The target is an HNH nuclease domain-containing protein from Streptomyces.

Target sequence: MEREAYTRKEIGERDGWECGHCLTPVPREADPRDPRAPQVDHITAVVQGGADTRDNVTISHRYCNADRWGLGRRCTPAQAGERLARAVVVYEARRGAAR

Starting nanobody binder, numbered sequentially along the chain: QVQLVESGGGLVQAGDSLRLSCAASGRIPSSGIMGWFRQALGKEREFVAVIKWLDDSTYYTDSVKGRFTISRDNAKNTVYLQMNSLKPEDTAVYYCARGPPAAGNDYSNPDNVGYWGQGTQVTVSS

All structures and outcomes described here are computed predictions rather than experimental measurements.

What does P101R, in the binder's CDR3 loop, do to the starting design?

Result: The two rank about level, so the starting design remains the current lead. Proline rests on target G20, whereas arginine reaches target I43 and T58 and hydrogen-bonds to the backbone of R54, D55 and V57. Its closeness to positively charged target R14, and binder L54's lost contact with D55, may offset those gains.

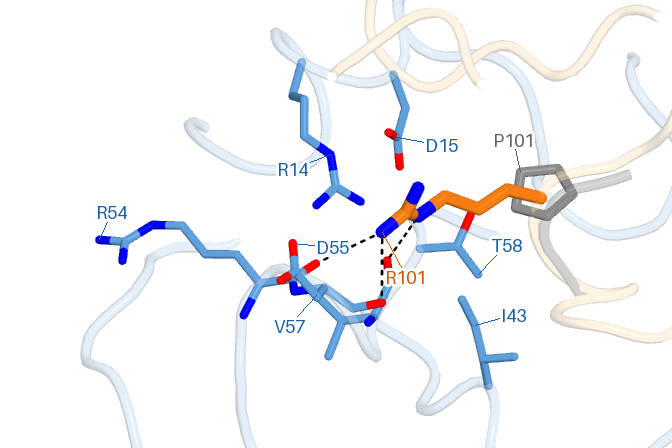
P101R is shown with the old side chain gray, the new one orange, and target residues including R14, I43 and T58 blue. Throughout, dashed lines are the polar contacts of just the one model drawn; the discussion ignores those that don't recur across predictions.

What if P101R comes with the CDR2 mutations W53F and L54M?

Result: This combination ranks better and becomes the current lead. R101 now forms a salt bridge with target D15 and hydrogen-bonds to T58 and, backbone to backbone, G20. Binder residue 54 shifts from target D55 to R14, position 53 still lacks a steady contact, and binder S30 loses its backbone bond to R14. The salt bridge plausibly helps, but this round isolates no single mutation.

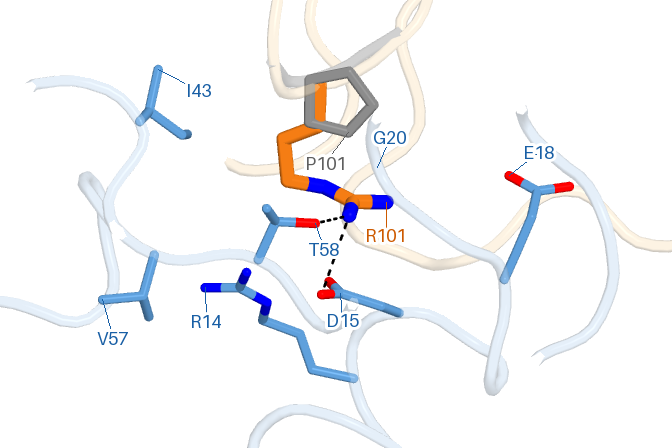
P101R is shown among target R14, D15, G20 and T58.

How does the design respond to threonines in CDR1 and CDR3, S31T and R101T?

Result: It scores far below the current lead. No reliable binding pose emerges, so only the old contacts offer clues. Binder S31 hydrogen-bonds to target D15, which R101 also pairs with by charge. A short, neutral threonine cannot replace that salt bridge, though either mutation could be responsible.

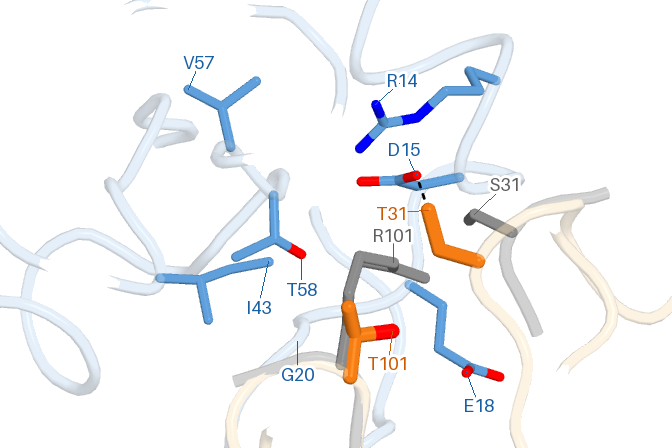
R101T and S31T appear with target R14, D15, I43 and T58.

What happens when two CDR3 glycines gain side chains through G99E and G114S?

Result: The variant ranks far worse, and its placement on the target is uncertain. In the current lead, both glycines graze target L23, and G114 also brushes P77. Added atoms might crowd this nonpolar patch or alter the loop's shape.

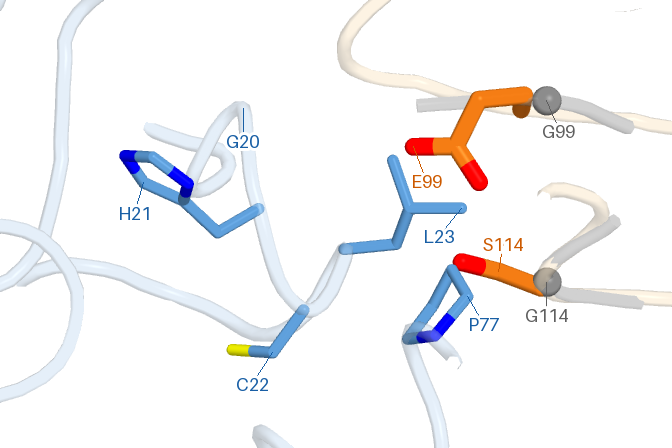
G114S and G99E are laid onto the earlier design's pose, near target H21, L23 and P77.

Where does the combination of M54L, P100Y and R101P land?

Result: It scores below the current lead. Leucine at 54 still lies against target R14. Tyrosine at 100 keeps target L23 and P77 but trades H21 for R74. Proline at 101 merely rests on target G20, giving up arginine's salt bridge and hydrogen bonds, which is a plausible part of the cost.

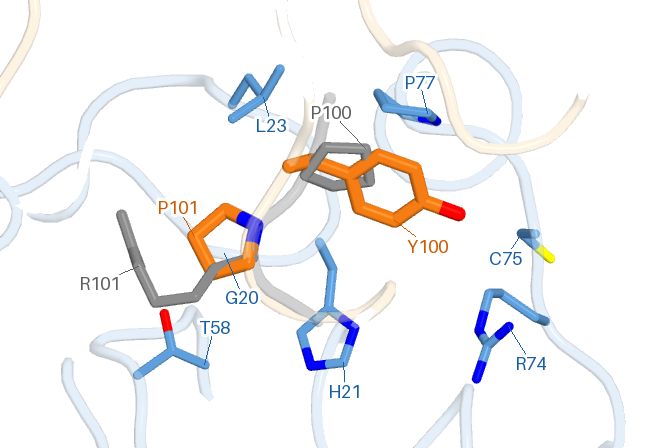
R101P and P100Y are shown with target G20, H21, L23, R74 and P77.

What about G99Y alone, placing an aromatic ring in CDR3?

Result: It ranks better and is carried forward. Tyrosine only skims target L23, as glycine does, so its own contacts do not explain the gain. Binder D111 newly settles against target T76, suggesting an indirect effect on the loop.

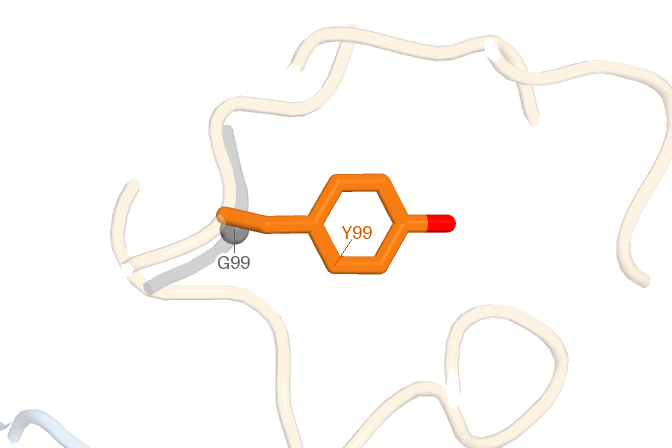
G99Y is shown with no target residue near enough to draw.

How do two CDR3 glutamates, D111E and G114E, fare?

Result: Together they score far below the current lead. The longer acid at 111 loses its contact with target T76. E114 presses against target L23 and P77, while binder Y115 loses its hydrogen bond to the L23 backbone. Bulk and charge against these nonpolar residues may be unfavorable, but the mutations are not separated here.

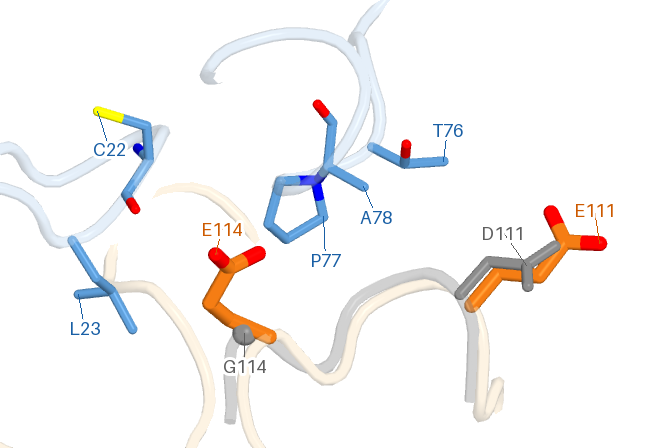
G114E and D111E appear beside target L23, T76 and P77.

What if R98Q and D111Q neutralize two charges in CDR3?

Result: The design ranks worse. Binder R98 forms a salt bridge with target E18 and lies against L23, whereas glutamine only brushes them. Q111 likewise makes just glancing contact with target T76 and P77. Losing the charge pair is a likely cost, although the change at 111 may contribute.

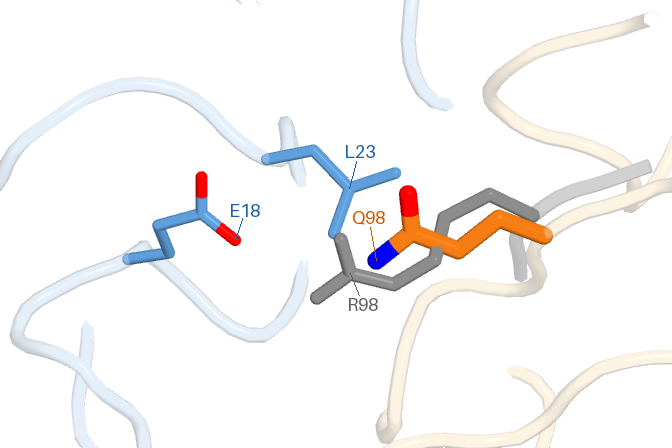
R98Q is shown with target E18 and L23.

What comes of pairing N105P with Y115R, both in CDR3?

Result: The pair scores above the current lead and replaces it. Like tyrosine, R115 lies against target L23 and hydrogen-bonds to its backbone, while position 105 has no steady contact either way. Binder R101 gains a bond to the target's R54 backbone, but binder A102 and D111 lose their packing against H21 and T76, respectively. Proline may stiffen the loop, or arginine may suit nearby target E18; the contacts do not settle it.

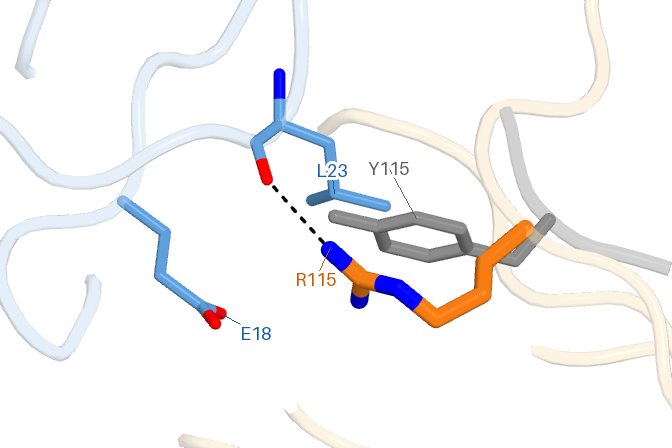
Y115R appears next to target E18 and L23.

What does D111E do on its own?

Result: The ranking is essentially unchanged, and the current lead keeps D111. Either acid only grazes target T76 and P77, and a new hydrogen bond from binder G104's backbone to target R74 brings no evident benefit. This points toward G114E as the trouble in the earlier glutamate pair, though the background differs.

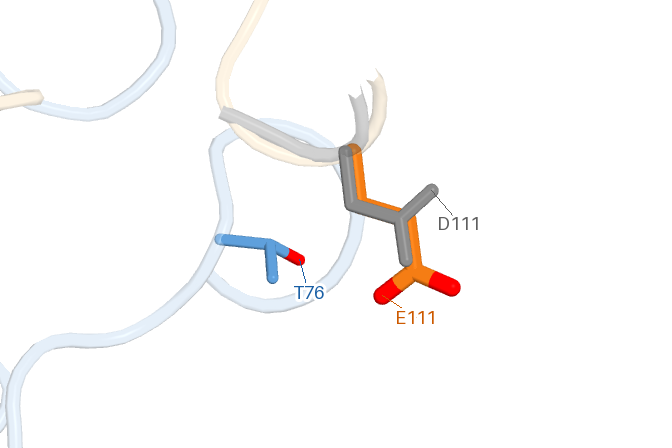
D111E is shown beside target T76.

How does CDR3 take to P100H, G114Y and R115K together?

Result: This variant ranks far worse, with no dependable pose to inspect. All three original residues meet target L23, and P100 also nestles against target G20, H21 and P77. Larger rings at 100 and 114 may disrupt that fit, while lysine may not reproduce arginine's bond to the L23 backbone.

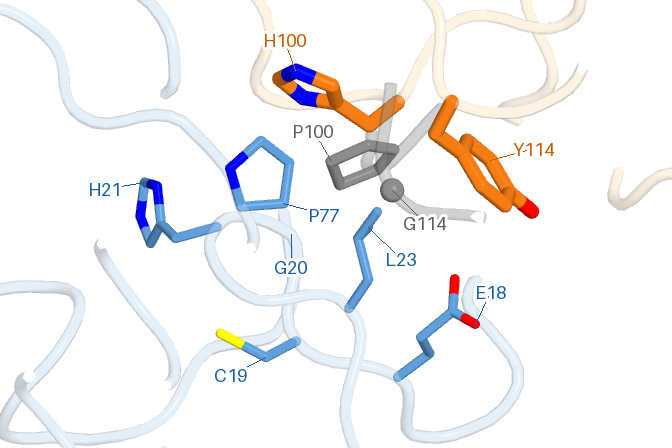
P100H and G114Y appear with target G20, H21, L23 and P77.

What follows from S30A in CDR1 with R101L and A103P in CDR3?

Result: The design scores below the current lead. Leucine keeps the backbone bond to target G20 and the contact with T58, but its nonpolar side chain cannot hydrogen-bond to target R54, D55 and V57. Binder A30 and S31 gain backbone bonds to target R14, and P103 lightly meets G20, R74 and P77, apparently without compensating.

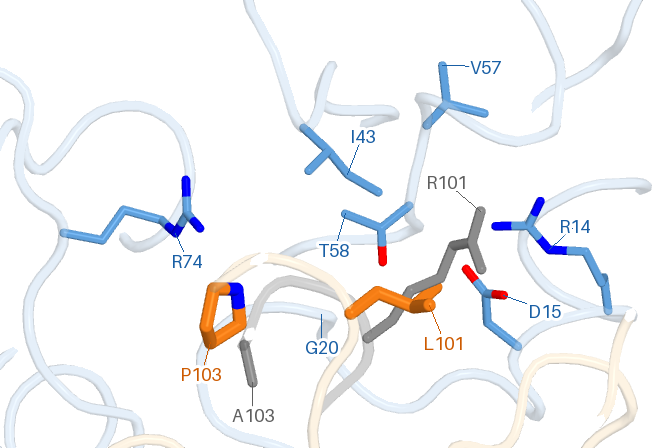
R101L and A103P are shown among target G20, I43, T58 and R74.

Suppose the mutations are P29T, Y99M and R101W: what then?

Result: They rank far worse, and no trustworthy pose is predicted. In the current lead, CDR1's P29 rests on target D15 and G16, and binder Y99 skims L23. A rigid tryptophan at 101 is unlikely to reproduce arginine's hydrogen bonds, but the blame cannot be assigned to it alone.

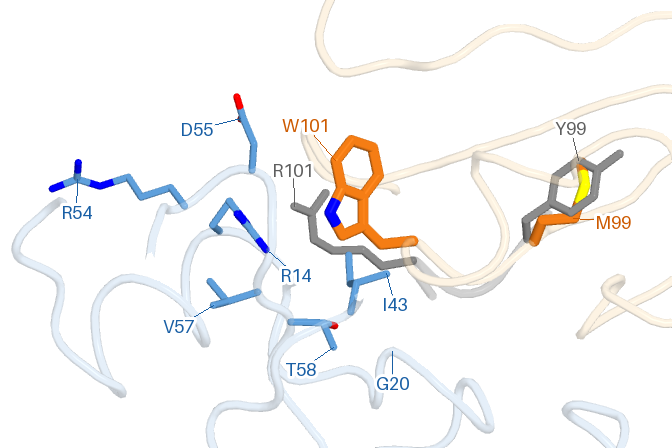
R101W and Y99M appear with target R14, I43, D55 and T58.

What does R101P do as the only mutation?

Result: Restoring the starting proline scores below the current lead. It touches target G20 but lacks a backbone NH to donate, and arginine's bonds to target R54, D55 and V57 disappear, along with its packing on I43 and T58. This round isolates a predicted benefit of arginine in this background, although the two residues rank about level in the starting design.

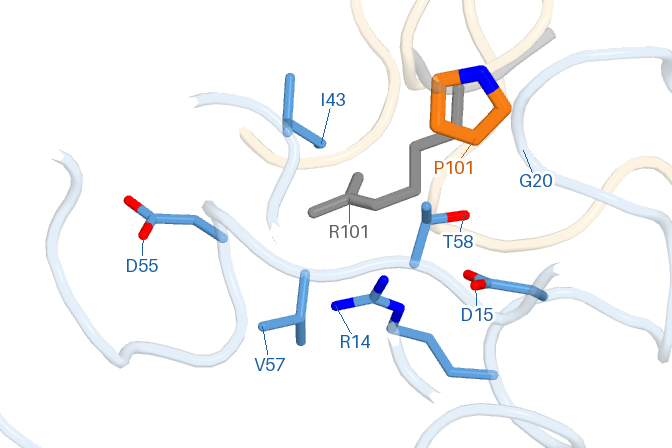
R101P is shown with target G20, I43, D55, V57 and T58.

How does P29Y fare alongside G114E?

Result: The pair ranks far worse. Tyrosine preserves proline's contacts with target D15 and G16. Glutamate again pushes against target L23 and P77, and binder residue 115 again loses its bond to the L23 backbone. That repetition casts suspicion on G114E without clearing P29Y.

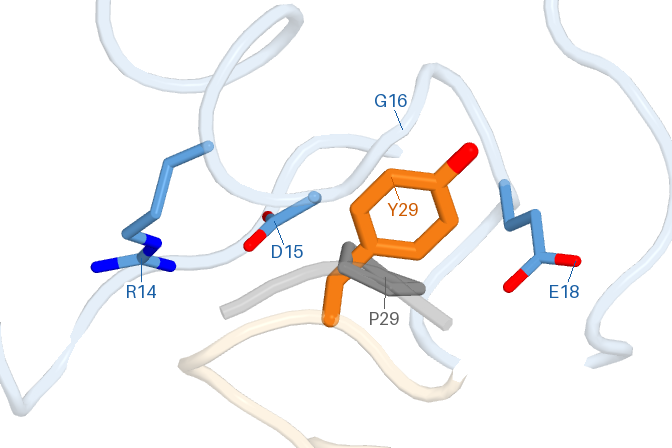
P29Y appears beside target R14, D15, G16 and E18.

What is the effect of A102S with G114W in CDR3?

Result: The variant scores far below the current lead. Serine keeps alanine's backbone bond to target G20 and adds hydrogen bonds to G20 and H21. Tryptophan covers target L23 and P77 and bonds to the C22 backbone. Yet binder P29, P100 and R101 lose packing against target G16, G20 and R14, respectively, suggesting that the local gains disturb the wider fit.

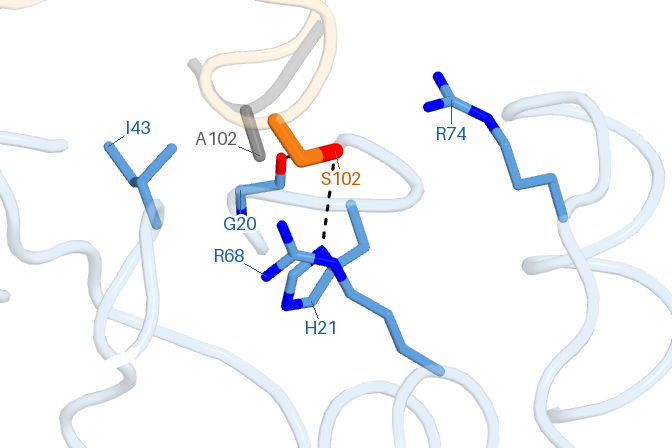
A102S is shown with target G20, H21, I43 and R74.

Where do P29R and S31H in CDR1, with V113I in CDR3, leave the design?

Result: It ranks worse, so the current lead stands. R29 still meets target D15 and G16, and I113, like valine, only brushes P77. Histidine at 31 bonds to target R14 and D55 but loses serine's bond to D15. Binder R101 gains a salt bridge with D15 while losing its packing on R14 and I43, a rearrangement that may be less favorable overall.

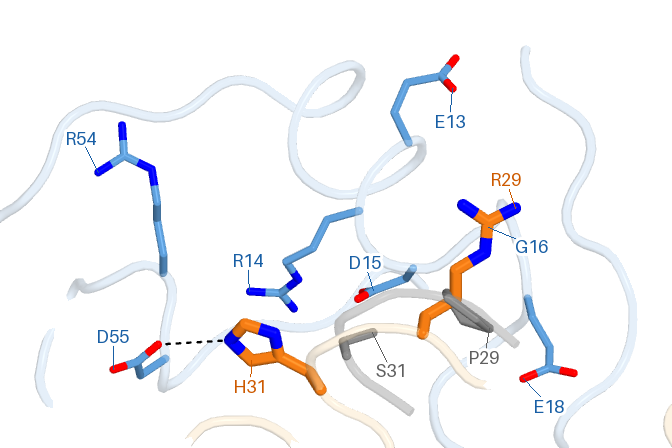
P29R and S31H appear among target R14, D15, G16 and D55.

The best design overall carries W53F, L54M, G99Y, P101R, N105P and Y115R. It ranks far better than the start, and its interface is predicted with confidence.

Final sequence: QVQLVESGGGLVQAGDSLRLSCAASGRIPSSGIMGWFRQALGKEREFVAVIKFMDDSTYYTDSVKGRFTISRDNAKNTVYLQMNSLKPEDTAVYYCARYPRAAGPDYSNPDNVGRWGQGTQVTVSS

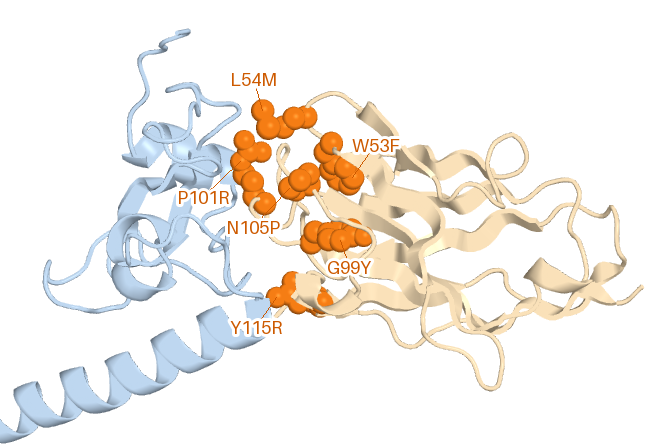
The whole final complex is shown with the target pale blue, the binder pale orange, and side chains that differ from the start as orange spheres.

The predictions favor an interface carried mainly by CDR3. Binder R98 supplies a positive charge for target E18, and compact P100 fits against target G20, H21, L23 and P77. Position 101 favors arginine in the later designs, with the length to reach target I43 and T58 and the donors to bond to the backbone of R54, D55 and V57. Both R101 and small A102 pair their backbones with target G20, while binder R115 holds L23 through packing and a hydrogen bond. In CDR1, P29 rests on target D15 and G16, and small, polar S31 bonds to R14 and D15.

Tyrosine at binder position 99 is favored despite little direct contact, whereas F53, M54, P105 and R115 are supported only as parts of combinations. The predictions argue against removing the arginines at 98 and 101, and against enlarging G114 beside target L23 and P77: every design with a side chain there ranks far worse, although each also carries at least one other mutation.